The target was the copper chaperone CopZ: MTAETDTPQTTDSCCSPAGSCHGGAADVRIEPTAQTTAVYEVKGMTCGHCEGAVSSEIAEIAGVTSVEAVAATGQVTVTSEAPLTEEAVRAAVDEAGYELVGRTA

The starting antibody Fv, numbered sequentially along each chain, was: VH: EVQLVQSGAEVKKPGSSVKVSCKASGYTFTGNIMHWVRQAPGQGLEWIGEIHVGSSMTNYNQKFKDRATLTVDKSTSTAYMELSSLRSEDTAVYYCAREIRVKLQGFALDIWGQGTLVTVSS VL: DIQMTQSPSSVSASVGDRVTITCKASQGVGNDLAWYQQKPGKSPKLLIYAGNNRGSGVPSRFSDSGSGTDFTLTISSLQPEDFATYFCQQLHDYPMTFGGGTKVEIK

No experiment stands behind these structures or binding outcomes; all are predictions.

The first mutant combined S to E at VH position 55 with R to K at VH position 101, and the predicted interaction was severely undermined. VH S55 had hydrogen-bonded to target S56 and E60, while VH R101 had formed a salt bridge with target E57 and bonded to the A96 backbone. The mutant could not be placed reliably, so neither substitution could be singled out.

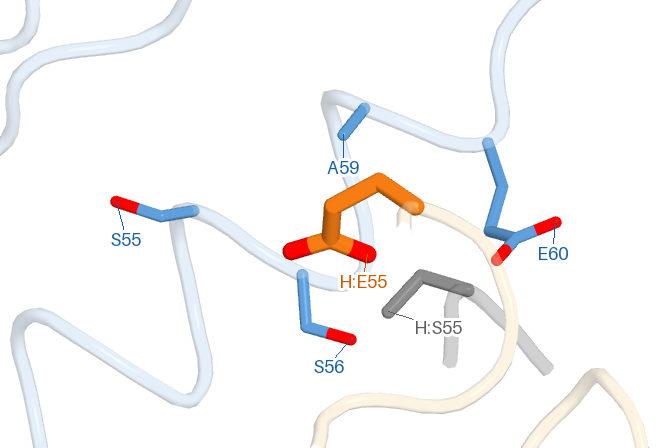
S to E at VH position 55 near target S56 and E60, with the old side chain gray, the new one orange and target residues blue. Here and below, any dashes link polar atoms that lie close in one sampled model; some don't hold up in repeat predictions, and the text doesn't count them.

The mutant with F to M at VH position 107 and D to Y at VL position 32 was expected to bind more tightly than the running best. VL D32 had only grazed the target, whereas tyrosine hydrogen-bonded to target T46 and lay against C47 and C50, plausibly suiting these cysteines better than a carboxylate. VH M107 kept phenylalanine's contact with target H49 but not C50. Both substitutions were carried forward.

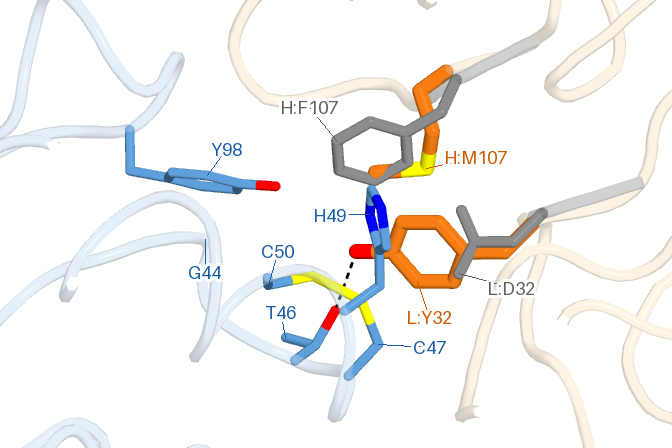
D to Y at VL position 32 and F to M at VH position 107, with target T46, C47, H49 and C50.

The computed effect of G to L at VH position 54 was a reduction in binding. Leucine rested against target E60, which glycine had scarcely reached, and the backbone hydrogen bond from VH S55 to E60 disappeared. A nonpolar contact with an acidic residue was probably poor compensation.

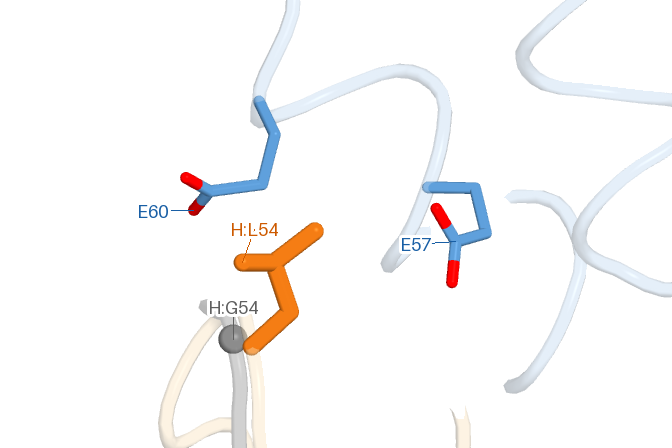
G to L at VH position 54, with target E57 and E60.

Carrying S to H at VH position 55 and Y to L at VL position 32, the Fv was predicted to be a much weaker binder than the running best. Histidine kept serine's contacts and added more with target S56, although VH M57 lost that residue. VL L32 still met target C47 but gave up T46 and C50, while VL H92 gained a bond to the T46 backbone. Losing the tyrosine may have mattered, but the two effects were not separated.

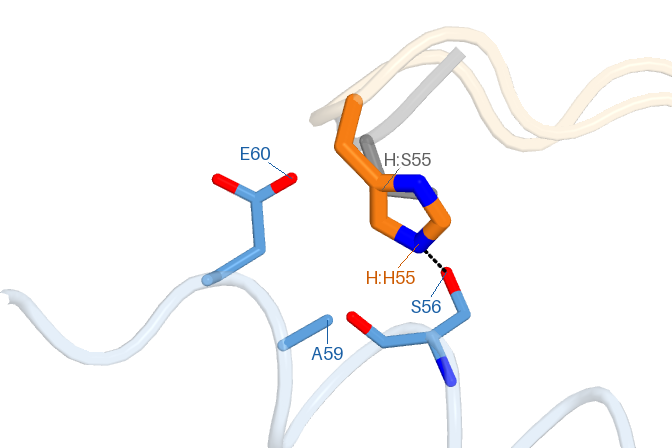
S to H at VH position 55, with target S56, A59 and E60.

In the model, R to A at VH position 101 with L to G at VL position 91 left the Fv far less able to bind. The arginine had packed against target A96 and bonded to its backbone, and the leucine had skimmed target C47 and H49. Both substitutions removed most or all of a side chain, but no dependable structure showed the consequences.

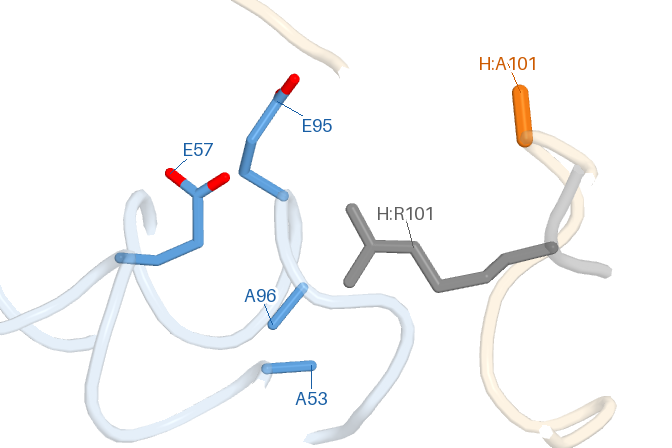
R to A at VH position 101, laid onto the earlier design's pose, with target E57, E95 and A96.

When introduced together, R to F at VH position 101 and L to F at VL position 91 greatly impaired predicted binding. The mutant's placement was again uncertain. A phenyl ring cannot reproduce arginine's hydrogen bond to the backbone of target A96, although crowding at VL position 91 was also possible.

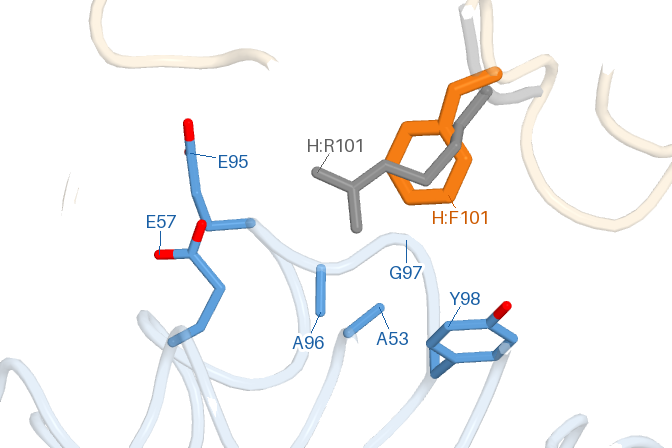
R to F at VH position 101, with target E57, A96 and Y98.

With G to A at VH position 31 and R to Y at VH position 101, the modelled interaction was badly undermined. VH G31 had made only glancing contact with target E95, and the new contacts could not be established. Every mutant lacking VH R101 had failed to dock convincingly, suggesting a need for its guanidinium group near target A96, though each carried a second substitution.

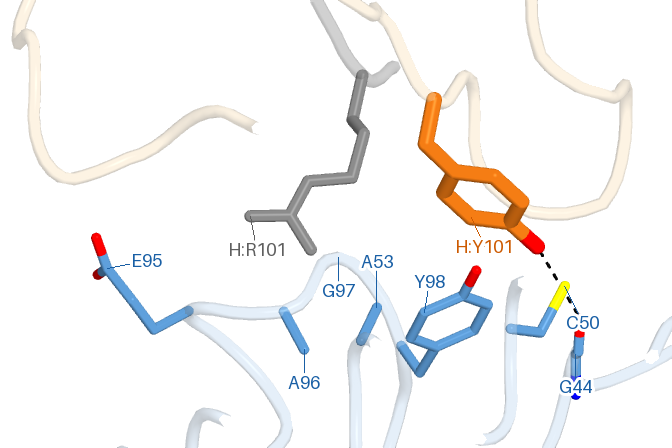
R to Y at VH position 101, with target E95, A96 and Y98.

The mutant with G to R at VH position 54 was expected to bind more tightly than the running best. Where glycine had offered almost nothing, arginine formed salt bridges with target E57 and E95 and lay against E60 and E95. Like leucine, it cost the backbone bond from VH S55 to target E60, so charge pairing with this acidic patch likely made the difference. The substitution was kept.

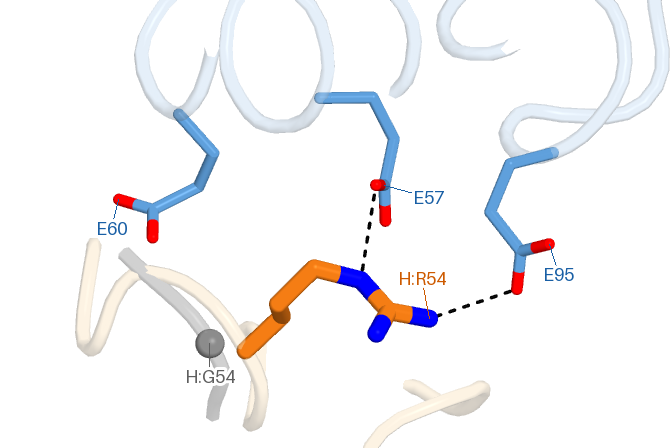
G to R at VH position 54, with target E57, E60 and E95.

The effect of I to E at VH position 33 with E to D at VH position 50, judged against the running best, was a reduction in predicted binding. Both positions stayed on the fringe of target H49, with VH E33 also brushing target A53. The damage seemed indirect: VH H52 shifted its hydrogen bond from target S56 to E57, VH S55 lost its bond to target S56, and VH M57 left target G52.

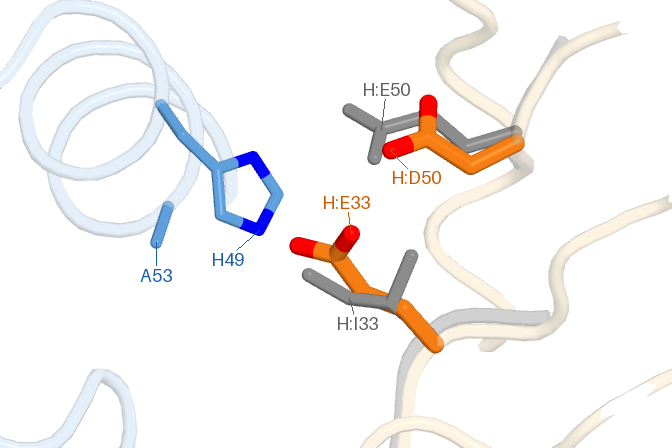
I to E at VH position 33 and E to D at VH position 50, with target H49 and A53.

Carrying M to E at VH position 57 and L to P at VH position 104, the Fv was modelled as a far weaker binder. Methionine had covered target G52 and S56, but glutamate hardly reached S56. Leucine had made a main-chain hydrogen bond with target G97 and leaned on target Y98 and E99. Proline, which lacks an amide hydrogen and constrains the backbone, only grazed target G44. Either loss could have contributed.

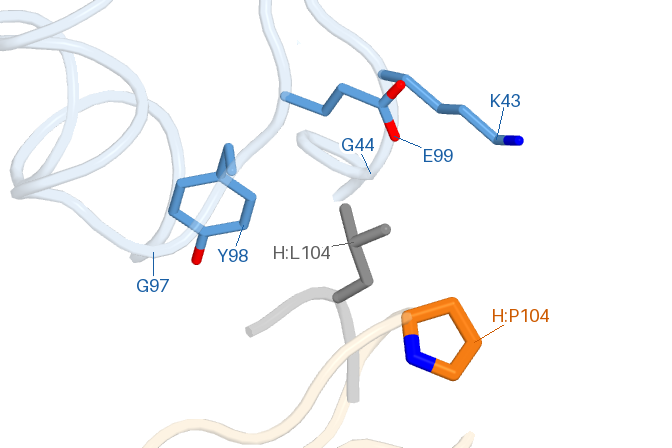
L to P at VH position 104, with target G44, G97, Y98 and E99.

The reversion M to F at VH position 107 was predicted to leave the Fv much less able to bind. Phenylalanine contacted target C47, H49 and C50, whereas methionine met only H49, so the contacts did not explain the drop. Perhaps the flexible methionine fitted better now that VL Y32 lay against the same cysteines.

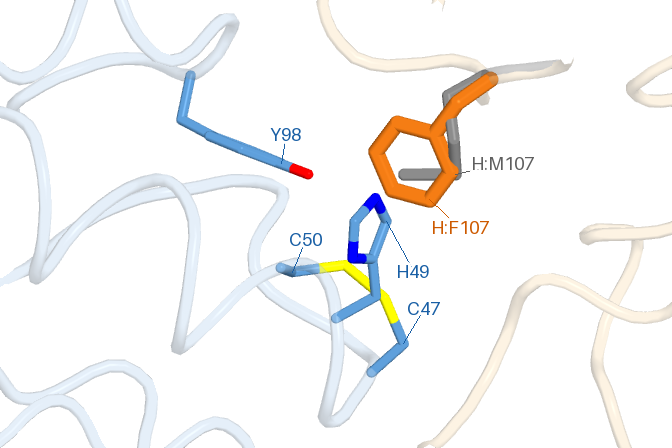
M to F at VH position 107, with target C47, H49, C50 and Y98.

When introduced into the running best, Y to F at VL position 32 and L to M at VL position 91 had essentially no effect on computed binding. Phenylalanine lost the hydrogen bond to target T46 but stayed against C47 and C50, suggesting that the ring mattered more than the hydroxyl. Methionine remained as peripheral as leucine, and VH L104 picked up a contact with target K43. Neither substitution was kept.

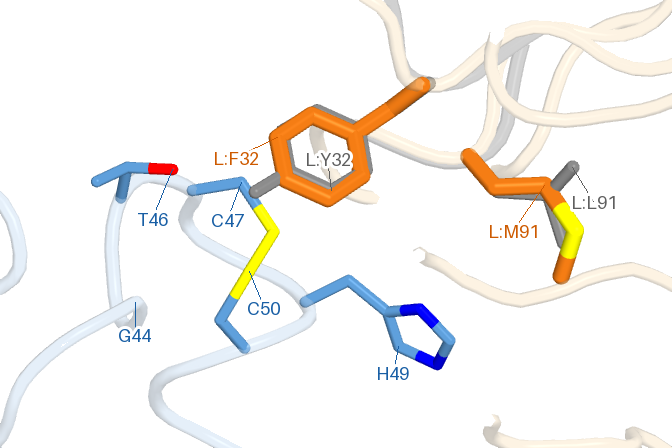
Y to F at VL position 32 and L to M at VL position 91, with target T46, C47, H49 and C50.

With E to L at VH position 50 and H to F at VH position 52, the predicted interaction was reinforced. Histidine had touched and hydrogen-bonded to target S56, whereas phenylalanine spread across target H49, G52, A53 and S56, and VH M57 lost its contact with G52. Small residues such as glycine and alanine leave a flat helical surface that can suit a ring. VH position 50 stayed marginal to target H49, though removing its charge may also have helped. Both substitutions were carried forward.

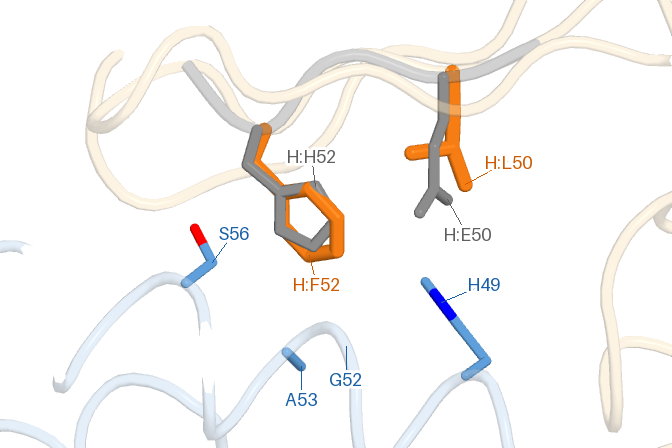
E to L at VH position 50 and H to F at VH position 52, with target H49, G52, A53 and S56.

The mutant with F to L at VH position 52 and Y to Q at VL position 94 was expected to bind far less tightly than the running best. Both rings had rested against target H49, and the tyrosine had also hydrogen-bonded to it. Stripping away this aromatic cover was a plausible cause, but no trustworthy pose emerged to confirm it.

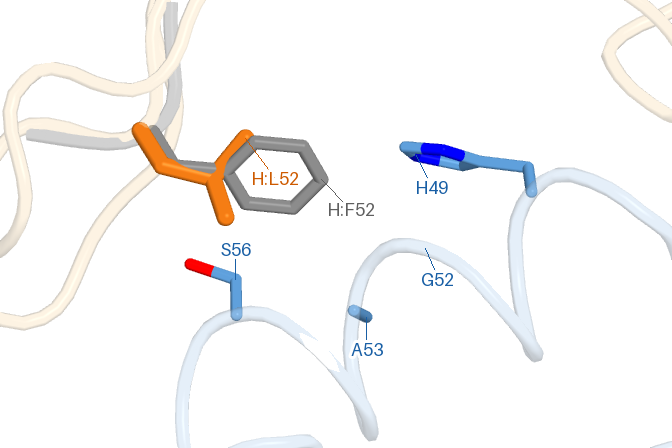
F to L at VH position 52, laid onto the earlier design's pose, with target H49, G52, A53 and S56.

The modelled effect of Y to N at VL position 32 was a reduction in binding. Asparagine preserved the hydrogen bond to target T46 but lost the packing against C47 and C50. This was the converse of phenylalanine, and again pointed to the ring as the useful part.

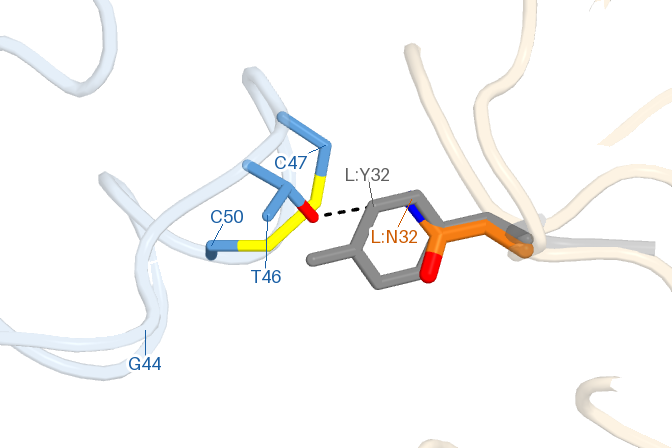
Y to N at VL position 32, with target T46, C47 and C50.

The best design overall carried the new residues VH L50, F52, R54 and M107 and VL Y32, and was predicted to bind far better than the start, with a confidently modelled interface: VH: EVQLVQSGAEVKKPGSSVKVSCKASGYTFTGNIMHWVRQAPGQGLEWIGLIFVRSSMTNYNQKFKDRATLTVDKSTSTAYMELSSLRSEDTAVYYCAREIRVKLQGMALDIWGQGTLVTVSS VL: DIQMTQSPSSVSASVGDRVTITCKASQGVGNYLAWYQQKPGKSPKLLIYAGNNRGSGVPSRFSDSGSGTDFTLTISSLQPEDFATYFCQQLHDYPMTFGGGTKVEIK

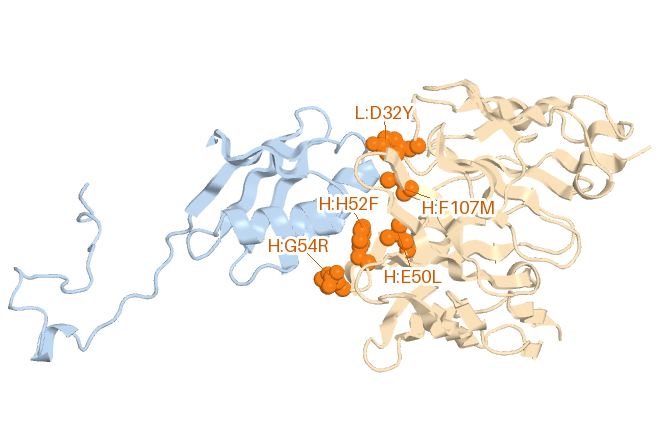
The whole final complex, with the target pale blue, the binder pale orange and side chains that differ from the start as orange spheres.

Against CopZ, the predictions favored an aromatic ring at VL position 32 over target C47 and C50, and arginine at VH position 54 facing target E57 and E95. Around target H49, they favored phenylalanine at VH position 52 paired with leucine at VH position 50, methionine at VH position 107, and probably tyrosine at VL position 94. The best design also retained hydrogen bonds from VH E99 to target H49, VH S55 to target S56, and VL H92 and D93 to the target backbone around G48. Along target D94 to Y98, VH K103 supplied a salt bridge, and VH R101 and L104 supplied hydrogen bonds and packing.

The predictions disfavored leucine at VH position 54, phenylalanine at VH position 107 in the improved background, and loss of the ring at VL position 32. On evidence from paired substitutions only, they also argued against replacing VH R101, proline at VH position 104, and glutamate at VH positions 33, 55 or 57.